The target is a BrnT family toxin from Alphaproteobacteria.

Target sequence: MESPKGFEWDGDKNRRNIEKHGIDFEDAVDIFDGPLLLYRSDRNNEERWIAIGKSNNHVIAVIFTWRNDIIRIISARSARKNEKESYRHASIGRPAKGKD

Starting minibinder sequence: DISIEEAFESVYDALDKGESASTIRSRLEALVKAAKKLKLSKKQRENFDSASNELFYYLKLVAKGVDADALYFPIGFAVDYLDDDVDKIIAANQ

A model of the two together, with the target as the first chain:
């Protein structure tokens, strides 16, 4: 995964994400500084990613899209059971450039 | 009658707990019913239908014997899209 030049999000979406999932996007971006698992999904004309990583000793999933060199955060939630297991079993997490 | 938010949380909870495809499908049907009661923009309706139909498709495959673990990530993606769609619907109706 290439390093983003920054992060962006909708402020109201962040507020609702804190209410719903207990995760602030400001804290969620910390996962991009460490080992990650990345998954890609397509929907119509939109390509979305899920990054599984650790923040505040908690394994979380960050759903995002690329806007040029900027990561736009769509939501952040606790990782589901199988996502946590995949994260734990990865030898060393890598960005999308040939890493898992 | 339950709200679209409550209906979606019911789908999400069933997935998170690893409940059966039959259970998740029933919860998804309730969500679709709740969404039909709302005035949605064309884009909101298209996005909602796309995500919900995709989830129905994967649940159908599980019900026919496809290993749920093989479909775990596609199902999760569909639910994550639906989550965002429902969130936008709720925000627009406030």
């Amino acid at each position: 995964m290439e390093s983003p030049k920054g992060f962006e999000w909708d402020g109201d979406k962040n507020r609702r994400n804190i209410e719903k999932h207990g995760i602030d996007f400001e804290d969620a971006v910390d996962i991009f500084d460490g080992p990650l698992l990345l998954y890609r999904s397509d929907r119509n004309n939109e390509e979305r990613w899920i990054a599984i990583g650790k923040s505040n000793n908690h394994v979380i999933a960050v759903i995002f899209t690329w806007r040029n060199d900027i990561i736009r955060i769509i939501s952040a939630r606790s990782a589901r059971k199988n996502e946590k297991e995949s994260y734990r079993h990865a030898s060393i997490g890598r960005p999308a450039k040939g890493k898992d | 009658d339950i709200s679209i938010e409550e209906a979606f949380e019911s789908v999400y909870d069933a997935l998170d707990k690893g409940e059966s495809a039959s259970t998740i499908r029933s919860r998804l049907e309730a969500l679709v019913k709740a969404a039909k009661k709302l005035k949605l923009s064309k884009k909101q309706r298209e996005n909602f239908d796309s995500a919900s139909n995709e989830l129905f498709y994967y649940l159908k495959l599980v019900a026919k014997g496809v290993d749920a673990d093989a479909l775990y990530f596609p199902i999760g993606f569909a639910v994550d899209y639906l989550d965002d769609d429902v969130d936008k619907i709720i925000a627009a109706n406030q």

Every structure and every effect on binding described here comes from computation, not from experiment.

The first design makes three mutations in the binder: Y to E at position 12 in helix 1, and Y to A at position 72 and F to Y at position 73 in helix 4. Y12 only grazes target H21, R77 and R80, Y72 rests on target R80 and N82, and F73 lies against target Y39 and E83. For this variant, the predicted strength of binding grows, and it becomes the running best. E12 forms a salt bridge with target K20, A72 still meets target N82, and Y73 adds hydrogen bonds to target Y39 and S86. Binder D16 also pairs with target R80. The added polar contacts probably help, though no single mutation can take the credit.

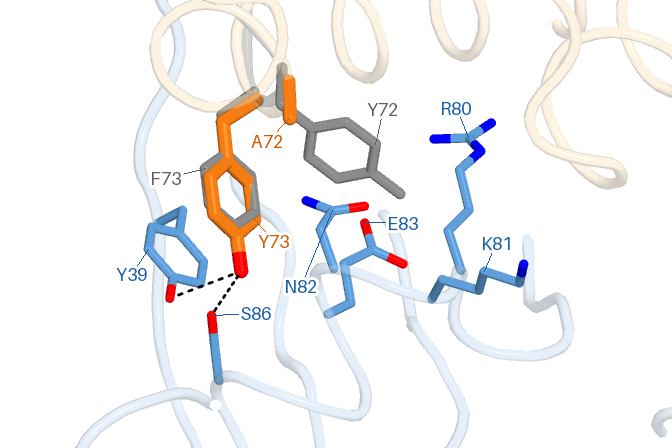
F to Y at position 73 and Y to A at position 72 near target Y39, R80, N82 and S86, with old side chains gray, new ones orange and target residues blue. Throughout, dashed lines are the polar contacts of just the one model drawn; some don't hold up in repeat predictions, and the text doesn't count them.

The next design changes D to K at position 80 and D to S at position 83, both in helix 4. D80 touches target I63 and forms salt bridges with target R77 and R80, while D83 pairs with target K20. The interface is predicted to bind far worse, and both mutations are dropped. No reliable binding geometry emerges. A likely cause is that two acids leave a positively charged surface and a lysine arrives to repel it.

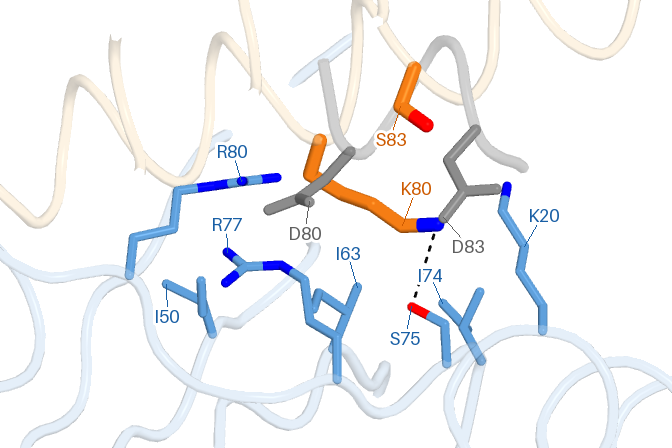
D to K at position 80 and D to S at position 83, near target K20, R77 and R80.

Now consider L to K at position 15 with D to L at position 87. L15, in helix 1, leans on target R80, and D87, in helix 4, pairs with target K13 and R16. Versus the running best, this design is expected to bind far worse, and it is set aside. Its placement on the target is uncertain, but lysine could repel target R80, and leucine cannot make the aspartate's salt bridges.

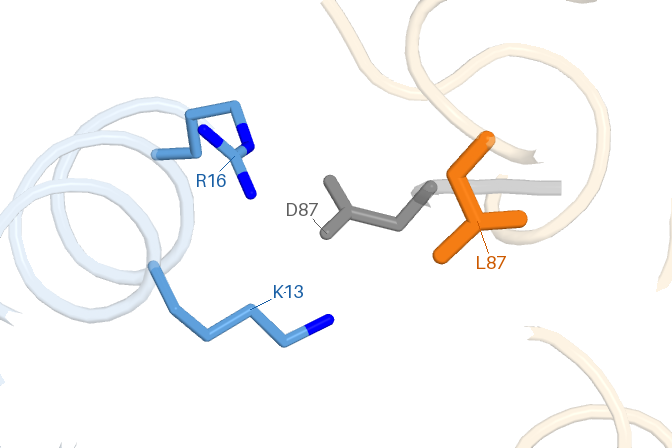
D to L at position 87, overlaid on the earlier design's pose beside target K13 and R16.

Another design combines E to D at position 5, in helix 1, with Y to F at position 81, in helix 4. E5 has no lasting partner on the target, while Y81 hydrogen bonds to the backbone of target S41 and lies against target R43 and R48. Computed binding strengthens, and both mutations carry forward. D5 pairs with target K20, binder F8 settles against that lysine, and F81 contacts target S41 and R43. The tyrosine's hydroxyl therefore seems dispensable, although the gain could come from either site.

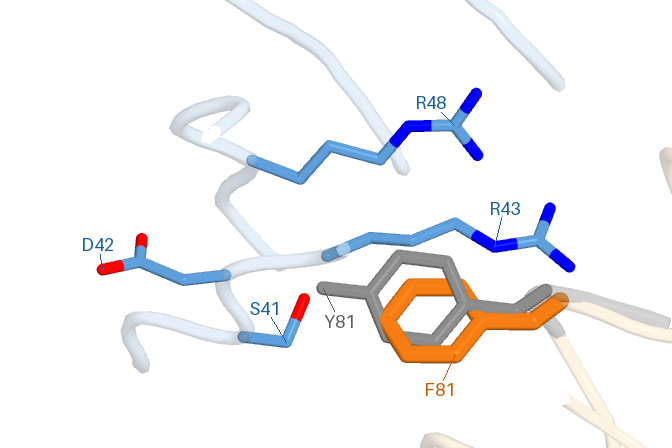
Y to F at position 81, beside target S41, R43 and R48.

Next come D to E at position 85 and K to E at position 88, in helix 4. D85 forms a salt bridge with target R43, and K88 sits near the like charge of target R48. The modelled interface binds worse, so the running best stands. E88 pairs with target K13, but E85 holds no steady contact. Target R43 takes up binder E54 and loses a backbone hydrogen bond with binder N47. This rearrangement may cost more than the new salt bridges return.

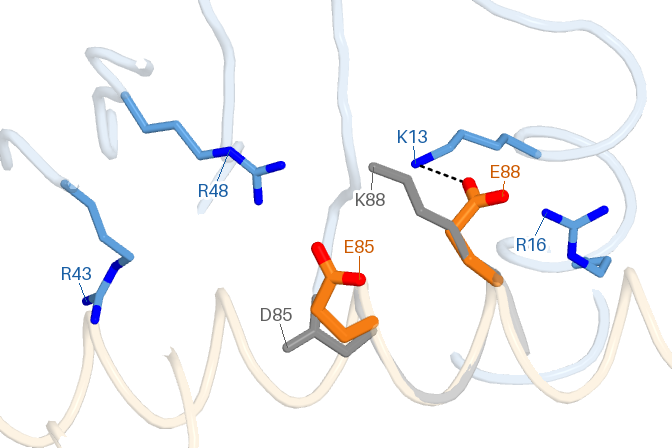
K to E at position 88 and D to E at position 85, near target K13, R43 and R48.

Staying in helix 4, take A to N at position 72 and V to L at position 79. A72 just brushes target N82, as V79 does target R80. Versus the running best, the pair is predicted to bind worse and is discarded. N72 gains nothing, while L79 presses on target R80, which loses its contacts with binder L15 and D16. The larger leucine may displace the arginine from better partners.

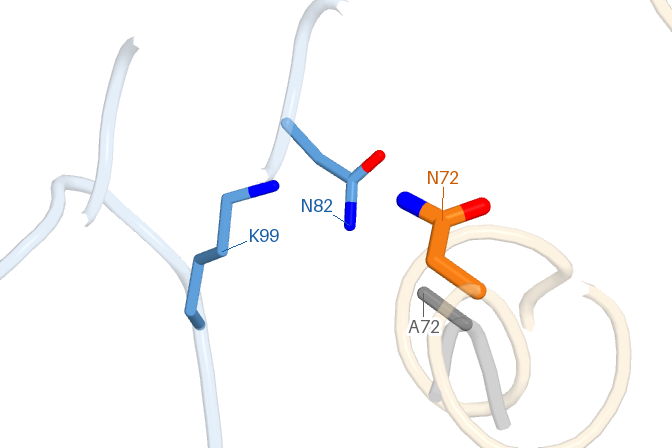
A to N at position 72, near target N82.

The following design has E to L at position 9, in helix 1, and I to V at position 90, in helix 4. E9 hardly reaches target K20, and I90 has no stable target contact. The predicted strength of binding grows, giving a new running best. L9 lies against target K20, and V90 grazes target R16. Binder D83 gains a hydrogen bond to target H21, and binder D87 a salt bridge to target K20. Leucine plausibly covers the lysine's hydrocarbon stem, leaving its charged tip to nearby acids.

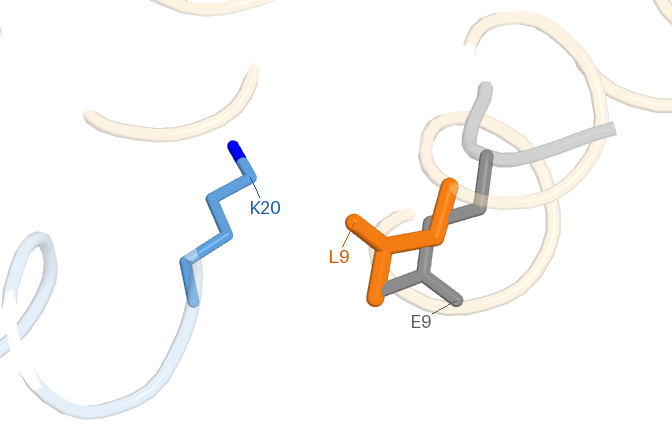
E to L at position 9, beside target K20.

Three mutations now arrive together: A to S at position 72, D to V at position 87 and K to D at position 88. A72 touches target N82, D87 pairs with target K13, R16 and K20, and K88 lies near target R48. The interface is computed to bind far worse, and none is kept. S72 hydrogen bonds to target N82 and D88 pairs with target K13, but V87 merely rests on target R16. An acid next door apparently cannot replace one within the positive cluster.

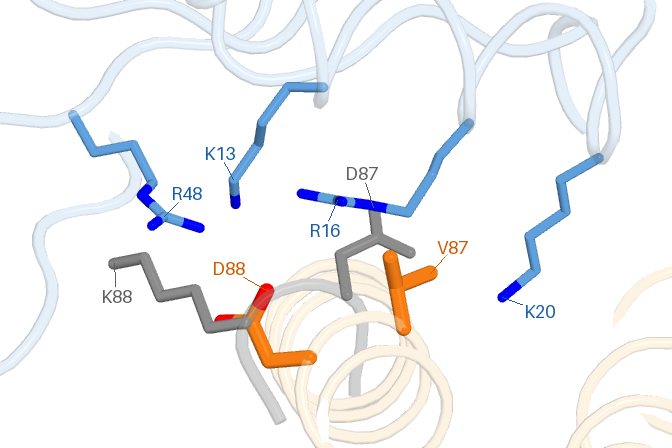
D to V at position 87 and K to D at position 88, near target K13, R16, K20 and R48.

Consider next Y to L at position 73 and D to Y at position 80. Y73 hydrogen bonds to target Y39 and S86, and D80 pairs with target R77 and R80. Versus the running best, predicted binding is far worse, and the design is dropped. The binder shifts, with L73 against target L37, Y39 and I52. Y80 meets target I63, I74 and S75 and hydrogen bonds to target R48. The added packing seems a poor exchange for the lost polar contacts.

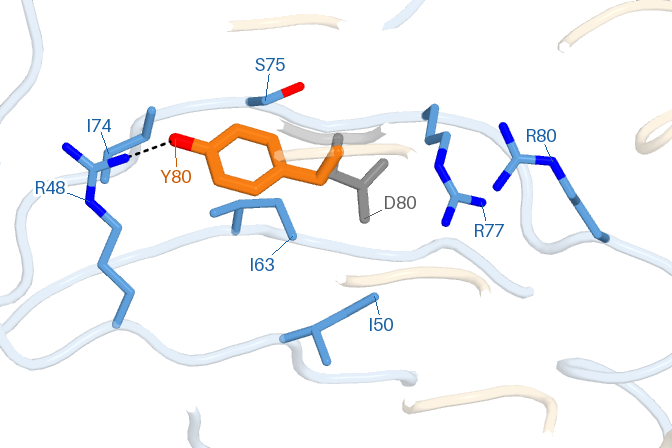
D to Y at position 80, among target R48, I63, I74, R77 and R80.

Another design makes A to F at position 72, Y to Q at position 73 and F to H at position 81. On the target, A72 contacts N82, Y73 bonds to Y39 and S86, and F81 lies on S41 and R43. The expected strength of binding shrinks, leaving the running best in place. F72 reaches target R80 as well as N82, and H81 makes backbone hydrogen bonds with target S41 and R43. Q73 still touches target Y39 but lacks the tyrosine's hydrogen bonds, a loss that may outweigh those gains.

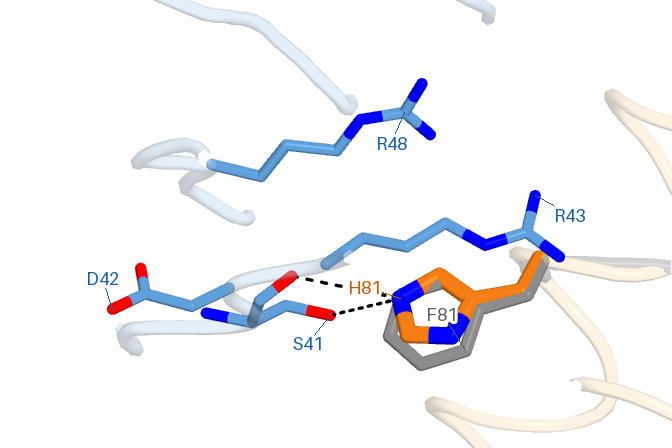
F to H at position 81, beside target S41, R43 and R48.

Next are S to E at position 50, in helix 3, and K to R at position 88. S50 has no regular target partner, and K88 neighbors target R48. The modelled interface binds about the same, and neither mutation is retained. E50 hydrogen bonds to target N44, apparently to little effect, while R88 preserves the like charge near target R48.

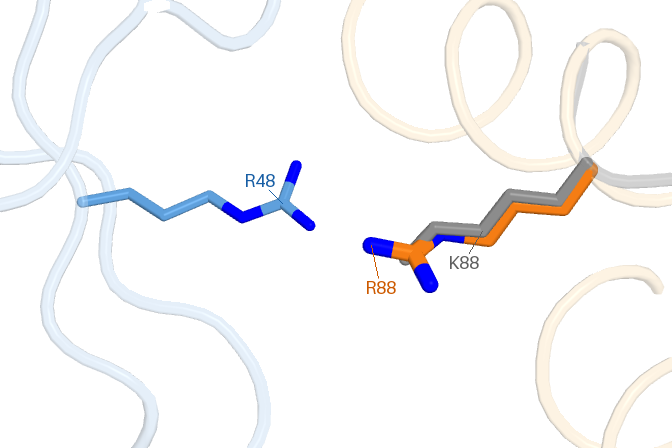
K to R at position 88, near target R48.

Now take S to A at position 10, in helix 1, and K to S at position 64, in helix 3. Neither original residue steadily contacts the target. Versus the running best, this design is predicted to bind about equally well, and it is not adopted. The new side chains also stay clear of the target, which probably explains the result.

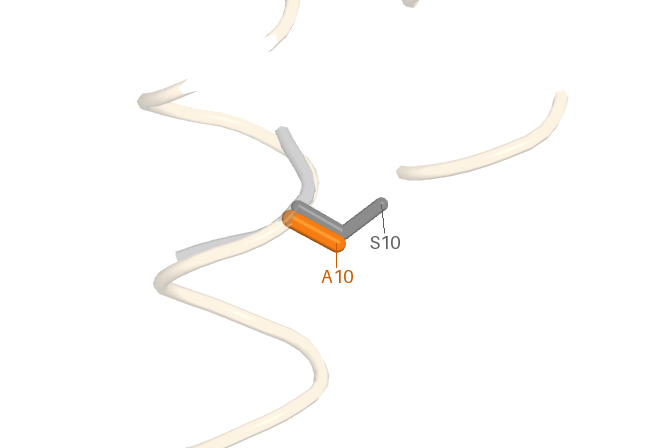
S to A at position 10, with no target residue close enough to draw.

The next design pairs D to N at position 16, in helix 1, with A to V at position 30, in helix 2. D16 forms a salt bridge with target R80, while A30 has no steady target contact. The computed strength of binding grows, and this becomes the running best. N16 only skims target R80, and V30 stays out of the interface. Binder N47, Y73 and F81 gain packing against target R43, N82 and R48, respectively, and binder K88 no longer crowds target R48. However, salt bridges from binder E12 to target R80 and binder D84 to target R48 disappear. These mixed changes do not clearly explain the gain.

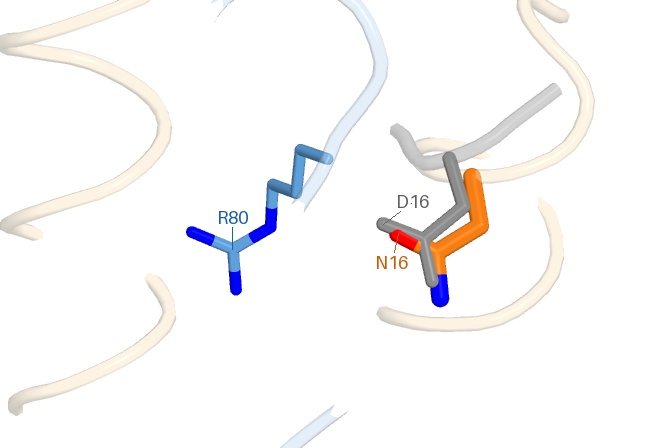
D to N at position 16, beside target R80.

Another combination is F to W at position 8, A to L at position 72 and F to L at position 77. F8, in helix 1, rests on target K20; in helix 4, A72 meets target N82 and F77 covers target S41 and I50. The interface is expected to bind worse, so these are left behind. L72 keeps its partner, but W8 scarcely reaches target K20 and L77 loses target I50. Binder Y73 also lets go of target Y39. The phenylalanines may simply fit their sites better.

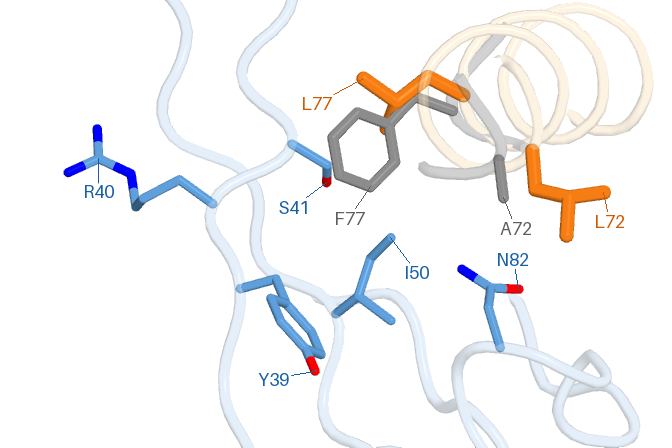
F to L at position 77 and A to L at position 72, near target Y39, S41, I50 and N82.

Now come D to V at position 85 and D to Q at position 87. D85 pairs with target R43, and D87 with target K13, R16 and K20. Versus the running best, the variant is predicted to bind far worse and is rejected. The binder moves, V85 finds no lasting partner, and Q87 only brushes the positive cluster. Binder N47 also loses target R43. Polarity without charge seems insufficient at position 87, though either mutation could contribute.

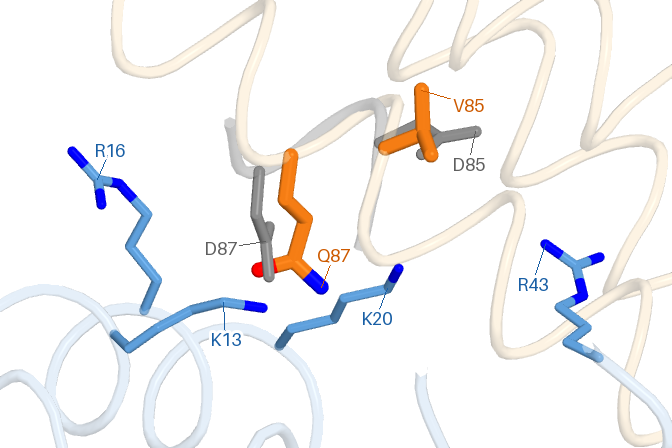
D to Q at position 87 and D to V at position 85, near target K13, R16, K20 and R43.

Take next D to N at position 5 and A to E at position 72. In the running best, D5 pairs with target R16 and A72 touches target N82. The predicted strength of binding persists at about the same level, and the running best is unchanged. N5 hydrogen bonds to target K20, and E72 still meets target N82. The charge at position 5 appears dispensable, unless the two mutations offset each other.

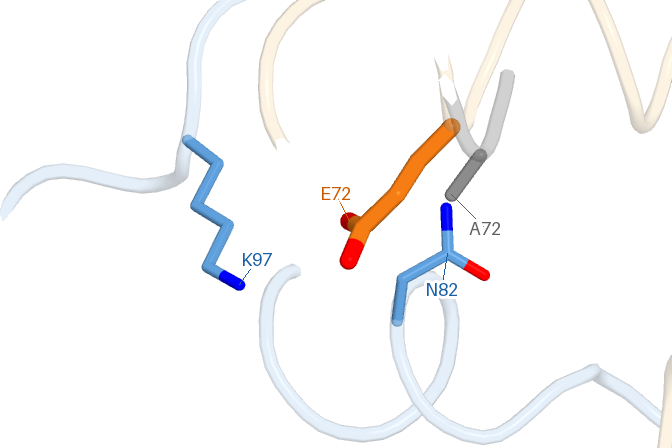
A to E at position 72, near target N82.

Another design changes F to Y at position 77 and D to W at position 80. F77 lies on target S41 and I50, and D80 bridges target R77 and R80. The modelled interface binds far worse, and neither mutation is kept. The complex is too uncertain to assign contacts. Tryptophan removes the charge and adds bulk, a plausible cause, though the new hydroxyl at position 77 may also matter.

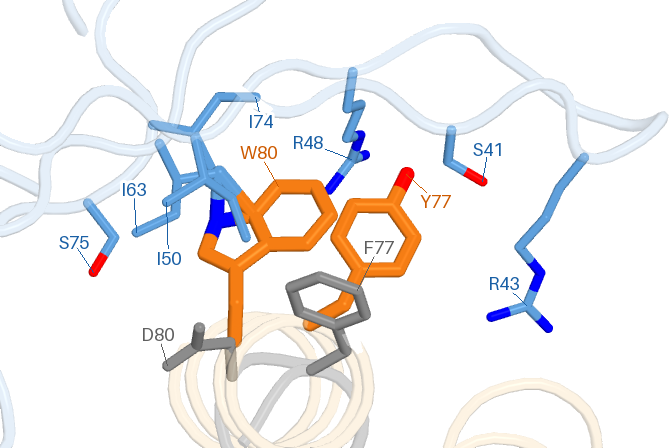
D to W at position 80 and F to Y at position 77, near target S41, I50, I63 and I74.

Consider N to V at position 47, in helix 3, with D to I at position 80. N47 lies against target R43, shares a backbone hydrogen bond with it, and hydrogen bonds to target N44; D80 pairs with target R77 and R80. Versus the running best, computed binding is far worse, and the pair is dropped. No dependable arrangement of the complex results. Both new side chains are nonpolar, so lost polar contacts are the likely explanation.

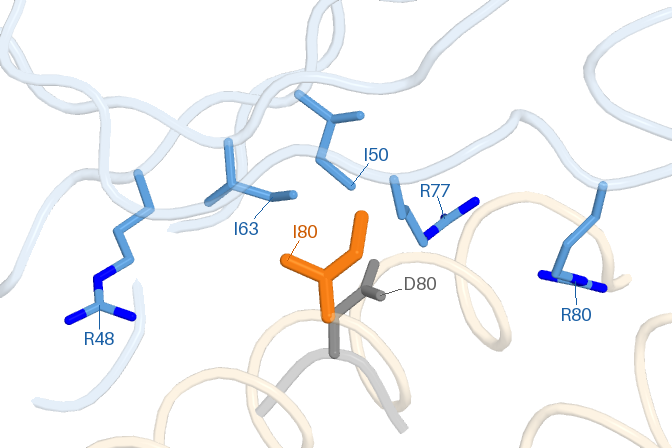
D to I at position 80, among target I50, I63, R77 and R80.

The best design overall is the one that introduces N16 and V30, and it also carries binder D5, L9, E12, A72, Y73, F81 and V90 from earlier gains. It is predicted to bind far better than the start, with a confidently modelled interface.

Its sequence: DISIDEAFLSVEDALNKGESASTIRSRLEVLVKAAKKLKLSKKQRENFDSASNELFYYLKLVAKGVDADALAYPIGFAVDFLDDDVDKIVAANQ

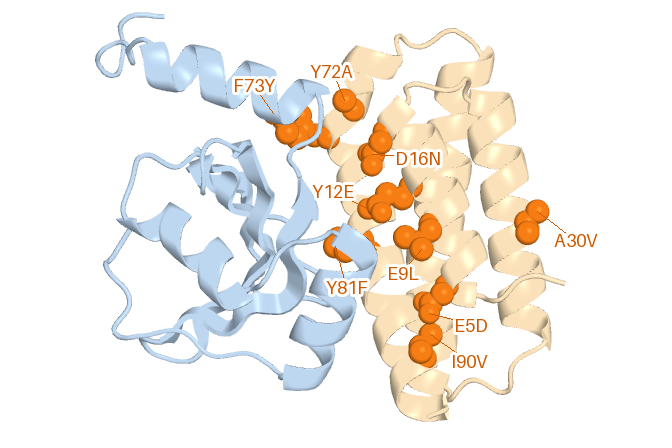
The final complex, with the target pale blue, the binder pale orange and side chains that differ from the start as orange spheres.

The predictions favor a binder whose helix 4 presents acids to this target's lysines and arginines. Binder D80 pairs with target R77 and R80, and binder D87 with target K13, R16 and K20. Every design replacing either is predicted to bind far worse, although each also carries other mutations. Binder D83, D84 and D85 extend the pattern to target K20, K13 and R43, respectively.

Among these acids, the predictions favor aromatic rings: tyrosine at binder position 73 to hydrogen bond with target Y39 and S86, phenylalanine at 77 against target S41 and I50, and phenylalanine at 81 against target R43 and R48. Alanine suffices at 72. From the other helices, nonpolar F8 and L9 cover target K20, L15 supports target R80, and polar N47 holds the target loop at R43 and N44.

The changes to avoid, on these predictions, are neutralizing or reversing the central acids, giving up the hydrogen bonds of binder Y73, and resizing side chains that already fit. A new contact is worth judging by what it displaces.